Student: The target is a DUF2505 domain-containing protein from Williamsia.

Target sequence: MATKLQHTIEFPFGMAAYRKAISDPEYWSTLAVGSDKAPGELESADITDTGAQIALIQKIPADKLPSAVTSMIPGDLAIHRTVSIEFTSDDRSAGTFDATVNGAPATTSGTIEATGAEKCSIAFTGEVTVRIPLIGGKIEKMIAENMRTLFEAERDFTIAWHDEHP

Starting nanobody sequence: ELQLVESGGGLVQAGGSLTVSCAASGDTIGDYFLGWSRQAPGKERELVAEIDLDDDADYADTVKGRFTISRDNAKNTLYLQMNSLKPEDTAMYYCAALKLRPDGSYRVHWGQGTQVTVSG

Modelled complex:
Amino acid sequence: MATKLQHTIEFPFGMAAYRKAISDPEYWSTLAVGSDKAPGELESADITDTGAQIALIQKIPADKLPSAVTSMIPGDLAIHRTVSIEFTSDDRSAGTFDATVNGAPATTSGTIEATGAEKCSIAFTGEVTVRIPLIGGKIEKMIAENMRTLFEAERDFTIAWHDEHP
Amino acid sequence: ELQLVESGGGLVQAGGSLTVSCAASGDTIGDYFLGWSRQAPGKERELVAEIDLDDDADYADTVKGRFTISRDNAKNTLYLQMNSLKPEDTAMYYCAALKLRPDGSYRVHWGQGTQVTVSG
Repeated sequence: MATKLQHTIEFPFGMAAYRKAISDPEYWSTLAVGSDKAPGELESADITDTGAQIALIQKIPADKLPSAVTSMIPGDLAIHRTVSIEFTSDDRSAGTFDATVNGAPATTSGTIEATGAEKCSIAFTGEVTVRIPLIGGKIEKMIAENMRTLFEAERDFTIAWHDEHP
Repeated sequence: ELQLVESGGGLVQAGGSLTVSCAASGDTIGDYFLGWSRQAPGKERELVAEIDLDDDADYADTVKGRFTISRDNAKNTLYLQMNSLKPEDTAMYYCAALKLRPDGSYRVHWGQGTQVTVSG
């Protein structure tokens, strides 16, 4: 069983500014640190003129997780993410993302499409799969909602980063 | 080892109500995720309702508002109250229990089922 994930974020600036942000190594290292309580880490960032290959770990403190999750995975949740982006034109990039969780039969994967010369829009399309009887579907829905929240937080981060790096 | 035995199934008219029960033995159910699934002839088994360790329940869209899952840890029993029954609710109803081990592995325990038939 799998749960569909579809979400779109929009920036008040265009693709050129978005591309400038994600082409800066400091953008990714700053993003990866994340929250005060459970700081993440950047595992790798390979950025070129044609795209980016990013691997990072994001963490959610155990006290912020539903009991269904903490019963399966003791401790803080570690989410291993990869992002692959190709700059296909001045106004477009295409990519993929994957997320896995340590100690759980849970995967998320999908595509990333960024467009917009004046206002950049990023569409995330994918699926969440949790292979656990009884509770897998409930956990898939929780993960999908958390992923949407993560994408919104990354939008807010990117807007703030852009304002600070004119 | 946890054993699960369903009871309370039977024939009921459309619009009626029925409670099915799942008695557990060999272990206590307090540390288990619990649920009810059903299987109609020629159909795949589907999850109907689940209840987690904090007694938070979730339901399939087809039964939401009509069915209520509950547990009584003192009696070691899981319940499904079914109201406003429809002919499409006709199925074999199975209870299930899942407990995680410290290493993250798990085992699902299933009962043998109880038949619910809704006529009219």

Tutor: Every structure and every change in binding discussed here is a computed prediction, unconfirmed by measurement.

Student: With residues numbered sequentially along each chain, can the variant with tyrosine in place of the binder's Ala97 out-bind the starting design?

Tutor: No, it is predicted to fall short. Ala97, in CDR3, only grazes the target's Leu134. The tyrosine variant cannot be placed reliably on the target, so there are no new contacts to interpret, though the ring may simply be too large here. The starting design remains the parent, the best design so far.

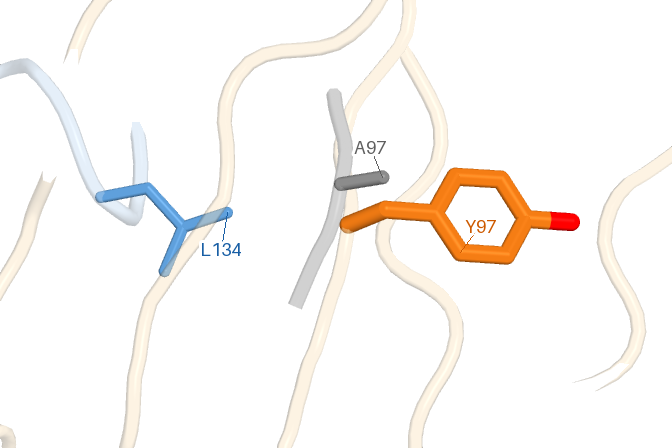
Tyrosine in place of Ala97 near the target's Leu134, with the old side chain gray, the new one orange and target residues blue. In every panel, a dashed line is a polar contact in that particular model; the description keeps to bonds found in a majority of the models.

Student: What is the verdict on tryptophan in place of Gly104?

Tutor: Beneficial, by prediction. This CDR3 glycine has no side chain and only brushes the target's Met72. Tryptophan lies against the target's Ile73, Gly103, Ala104, Pro105 and Ile132, and its broad ring probably helps by covering this largely nonpolar patch. The binder's Asp56 also gains a backbone hydrogen bond to the target's Lys138. This variant becomes the parent.

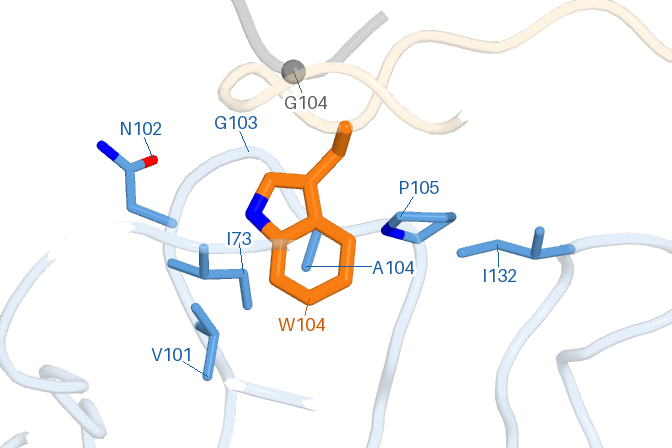
Tryptophan in place of Gly104, with target residues including Ile73, Gly103, Ala104, Pro105 and Ile132.

Student: Does arginine in place of Pro102 hurt or help binding?

Tutor: Neither, in the predictions. Pro102, in CDR3, rests against the target's Pro74, whereas arginine finds no lasting partner. The contact between the prolines therefore seems dispensable. The parent keeps proline.

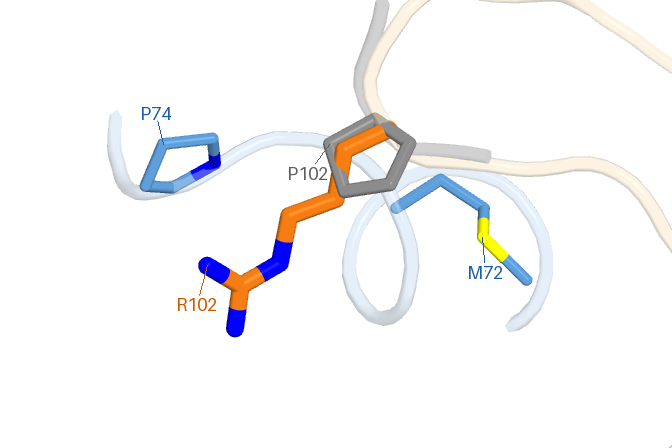
Arginine in place of Pro102, with the target's Met72 and Pro74.

Student: Can the variant with leucine in place of Tyr106 out-bind the parent?

Tutor: No, it is predicted to fall far short. In CDR3, Tyr106 lies against the target's Ile132 and Pro133. With leucine, no trustworthy bound arrangement emerges, which suggests that the flat ring helps seat the binder on this target loop. Tyrosine stays.

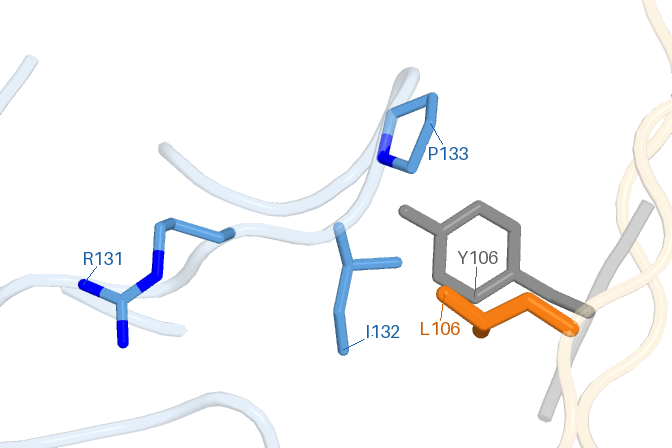
Leucine in place of Tyr106, with the target's Arg131, Ile132 and Pro133.

Student: What is the verdict on glutamate in place of Asp58?

Tutor: Neutral, as computed. Asp58, in CDR2, hardly reaches the target's Lys138. Glutamate carries the same charge on a longer arm and does settle against the lysine, but that brings no clear advantage. The mutation is not kept.

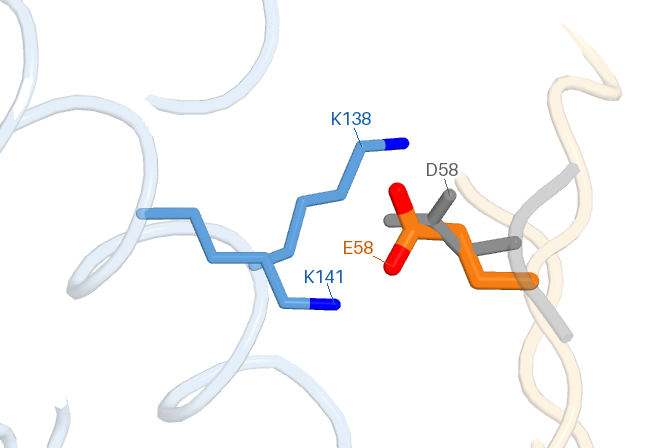
Glutamate in place of Asp58, with the target's Lys138 and Lys141.

Student: Does isoleucine in place of Phe33 hurt or help?

Tutor: It is predicted to help. Phe33, in CDR1, contacts the target's helical residues Met72 and Ile135. Isoleucine keeps both and adds Ala68 and Leu134. The binder's Leu53 now meets the target's Met72, and its Leu98 meets the target's Leu134 and Ile135, although its Asp56 loses the backbone hydrogen bond. The compact, branched side chain may let the nonpolar surfaces fit more closely. This variant is the new parent.

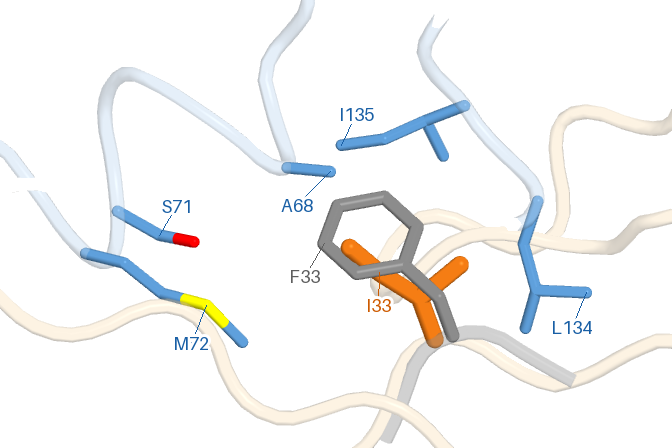
Isoleucine in place of Phe33, with the target's Ala68, Ser71, Met72, Leu134 and Ile135.

Student: Can the variant with asparagine in place of Asp58 out-bind this parent?

Tutor: No, the prediction is a tie. Both side chains lean on the target's Lys138, so the negative charge appears unnecessary here. The binder's Ile33 loses contact with the target's Leu134 at no evident cost. Aspartate remains.

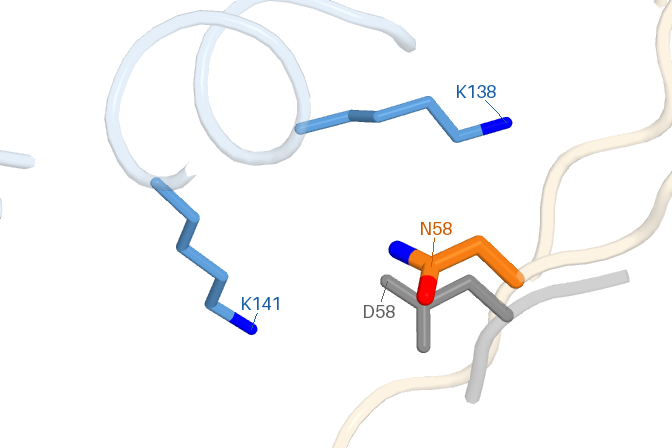
Asparagine in place of Asp58, with the target's Lys138 and Lys141.

Student: What is the verdict on tryptophan in place of Leu98?

Tutor: Strongly detrimental, by prediction. At this CDR3 position, both residues contact the target's Ile132, Leu134 and Ile135, but their neighbours change. The binder's Glu50 loses its salt bridge to the target's Lys138, and Ile33 and Leu53 part from the target's Leu134 and Met72, respectively. New contacts with the target's Ser67, Val69 and Met72 do not compensate. The bulky ring probably distorts the surrounding fit, and the parent keeps leucine.

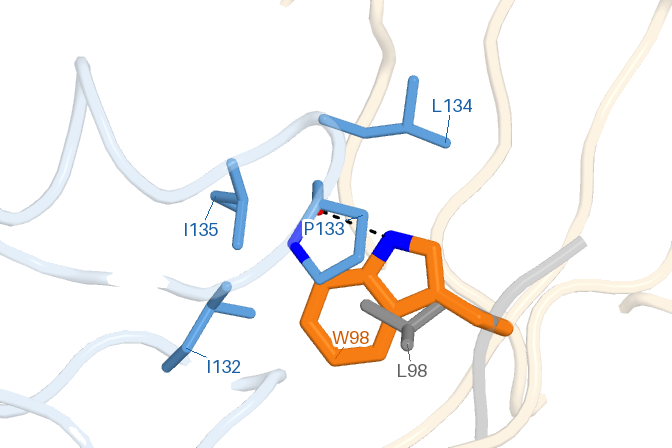
Tryptophan in place of Leu98, with the target's Ile132, Pro133, Leu134 and Ile135.

Student: Does tyrosine in place of Val108 hurt or help?

Tutor: Neither, as modelled. Val108, in CDR3, sits on the target's Pro133, and tyrosine extends to Leu134 as well. The binder's Leu98 also reaches that proline, but Ile33 loses the target's Leu134 and Tyr106 loses the target's Ile132. Gains and losses may cancel, and the parent is unchanged.

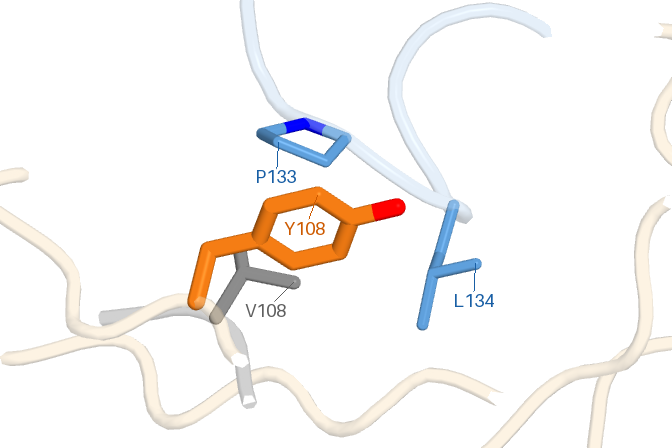
Tyrosine in place of Val108, with the target's Pro133 and Leu134.

Student: Can the variant with tryptophan in place of Ile33 out-bind the parent?

Tutor: No, its predicted binding is weaker. On the target, tryptophan retains Ala68, Met72 and Ile135 but trades Leu134 for Lys138. The binder's Glu50 and Asp56 gain contacts with that lysine too, without rescuing the variant. As with phenylalanine, an aromatic ring seems to fit this spot less well than isoleucine, which stays.

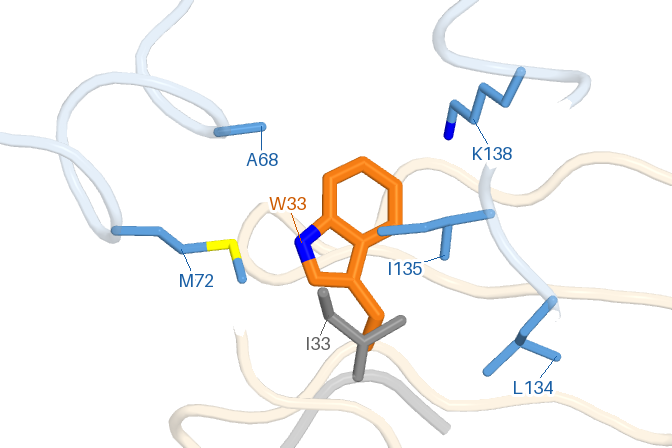
Tryptophan in place of Ile33, with the target's Ala68, Met72, Leu134, Ile135 and Lys138.

Student: What is the verdict on glycine in place of Asp58?

Tutor: Neutral, in the predictions. Removing the side chain leaves only a glancing contact with the target's Lys138. Since glutamate and asparagine also tie, this side chain probably contributes little. The parent carries on with aspartate.

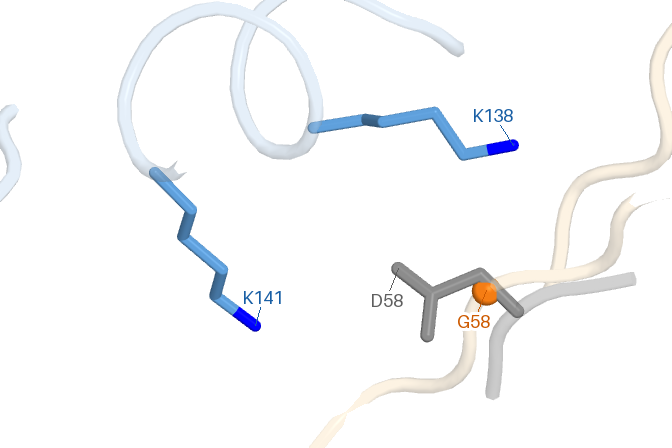
Glycine in place of Asp58, with the target's Lys138 and Lys141.

Student: Now that the parent carries Ile33, does leucine in place of Tyr106 hurt or help?

Tutor: It is again predicted to hurt. Here tyrosine donates a hydrogen bond to the backbone of the target's Arg131 and covers Ile132 and Pro133. Leucine, with neither hydroxyl nor ring, keeps only Ile132. The binder's Ile33 and Trp104 also lose the target's Ala68 and Ile132, respectively, so tyrosine may steady the wider interface. It is retained.

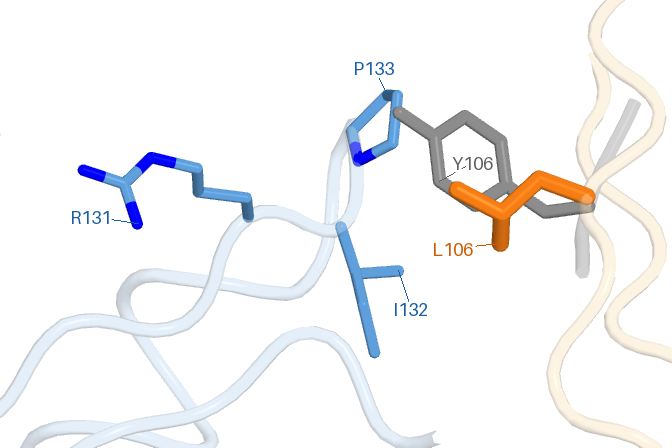
Leucine in place of Tyr106, with the target's Arg131, Ile132 and Pro133.

Student: Can the variant with leucine in place of Val108 out-bind the parent?

Tutor: Yes, the prediction is that it can. Leucine keeps the target's Pro133 and adds Leu134. Elsewhere, the binder's Asp56 regains its backbone hydrogen bond, Leu98 shifts from the target's Ile135 to Pro133, Leu100 replaces Ile33 against the target's Ala68, and Leu53 leaves the target's Met72. Tyrosine at 108 reaches the same residues and only ties, so leucine's advantage may be added reach without a ring's bulk. This variant becomes the parent.

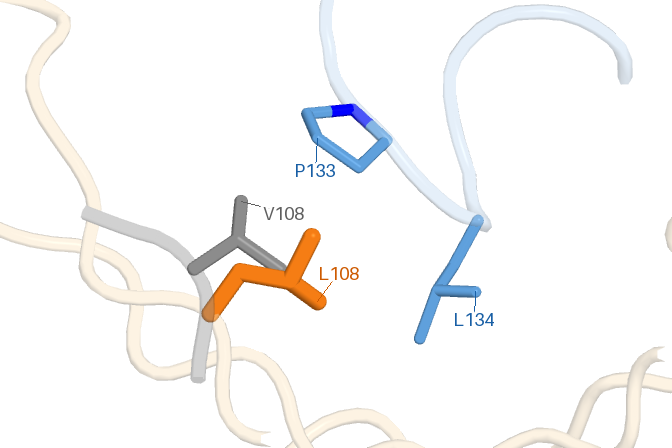
Leucine in place of Val108, with the target's Pro133 and Leu134.

Student: What is the verdict on phenylalanine in place of Leu98?

Tutor: Detrimental, with a large predicted loss. Leucine contacts the target's Pro133 and Leu134, and phenylalanine adds Ile132 and Ile135. However, the binder loses Asp56's backbone hydrogen bond to the target's Lys138, Asp58's salt bridge to the target's Lys141, and Leu100's contact with the target's Ala68. As with tryptophan, the ring may be crowding the interface, so touching more residues need not mean fitting better. Leu98 stays.

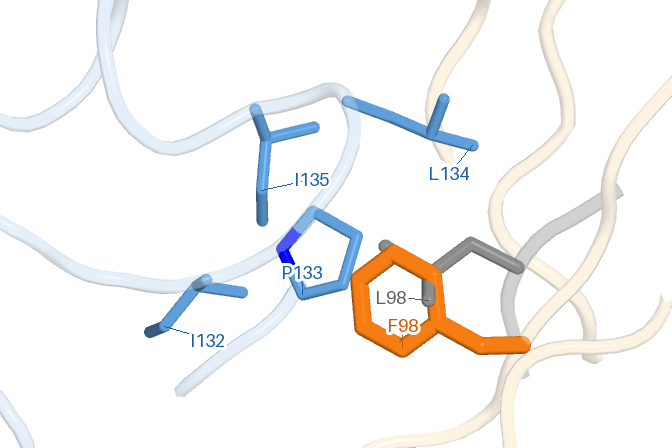
Phenylalanine in place of Leu98, with the target's Ile132, Pro133, Leu134 and Ile135.

Student: Does asparagine in place of Ala57 hurt or help?

Tutor: Neither, as computed. Both residues at this CDR2 position merely skim the target's Lys138. The neighbouring Asp58 loses its salt bridge to the target's Lys141 without a clear penalty, which suggests that this bridge matters little. The parent keeps alanine.

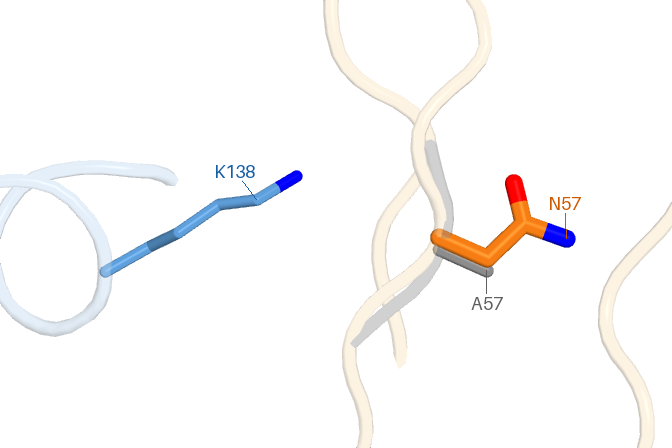
Asparagine in place of Ala57, with the target's Lys138.

Student: Can the variant with tryptophan in place of Arg101 out-bind the parent?

Tutor: No, it is expected to tie. In CDR3, arginine and tryptophan alike make only faint contact with the target's Ser71 and Met72, so the ring apparently finds little to cover. A new hydrogen bond from the binder's Asp54 to the backbone of the target's Ser67 makes no clear difference. Arginine stays.

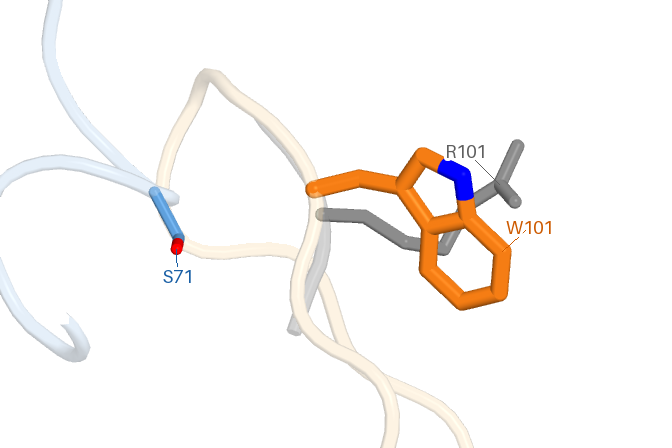
Tryptophan in place of Arg101, with the target's Ser71.

Student: What is the verdict on leucine in place of Ile33?

Tutor: Severely detrimental, by prediction. Both isomers contact the target's Leu134 and Ile135. The binder's Asp56, Asp58 and Leu100 lose the same contacts as with phenylalanine at 98, while Leu100 and Trp104 gain the target's Ile73 and Ile132, respectively. These shifts do not readily explain so large a drop. Isoleucine branches closer to the backbone, and that shape may be what matters. The mutation is dropped.

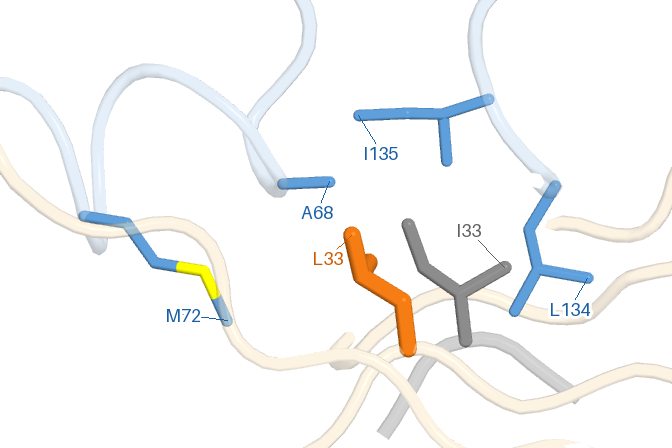
Leucine in place of Ile33, with the target's Ala68, Met72, Leu134 and Ile135.

Student: Which design is best overall?

Tutor: The one with isoleucine in place of Phe33, tryptophan in place of Gly104 and leucine in place of Val108. It is predicted to bind far better than the starting nanobody, and its interface is modelled with confidence.

Final sequence: ELQLVESGGGLVQAGGSLTVSCAASGDTIGDYILGWSRQAPGKERELVAEIDLDDDADYADTVKGRFTISRDNAKNTLYLQMNSLKPEDTAMYYCAALKLRPDWSYRLHWGQGTQVTVSG

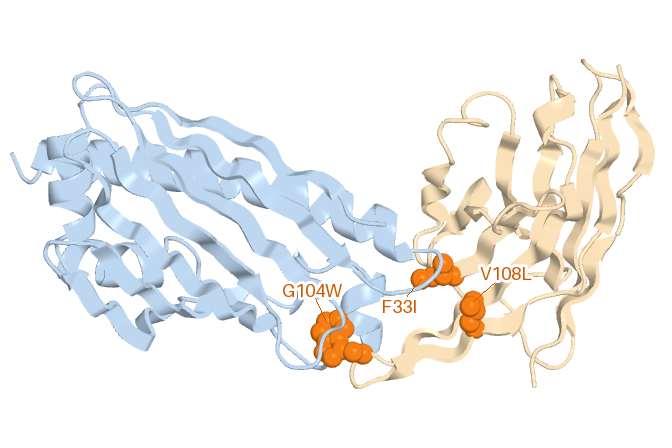
The whole final complex, with the target pale blue, the binder pale orange and the side chains that differ from the start as orange spheres.

Student: What does this target want from a binder?

Tutor: The predictions favor closely fitting aliphatic side chains around the target's nonpolar stretch from Ile132 to Ile135. The binder's Ile33, Leu98 and Leu108 supply them, alongside Leu47 and Ala96, which are not varied. Shape counts: isoleucine is preferred at 33 over phenylalanine, tryptophan and even leucine, while leucine improves on valine at 108.

Rings are favored at two other binder positions. Trp104 covers the target's patch around Met72, Ile73 and Gly103 to Pro105, and Tyr106 lies on the target's Pro133. On the polar side, the binder's Glu50 and Asp52 form modelled salt bridges with the target's Lys138, though no mutation tests them directly.

The predictions argue against aromatic residues at binder positions 33 and 98, tyrosine at 97, and leucine at 33 or 106. Positions 57, 58, 101 and 102 tolerate the mutations tried but gain nothing from them. Overall, the predictions favor a large ring where an open nonpolar patch can receive it, and a well-matched aliphatic side chain where the fit already appears close.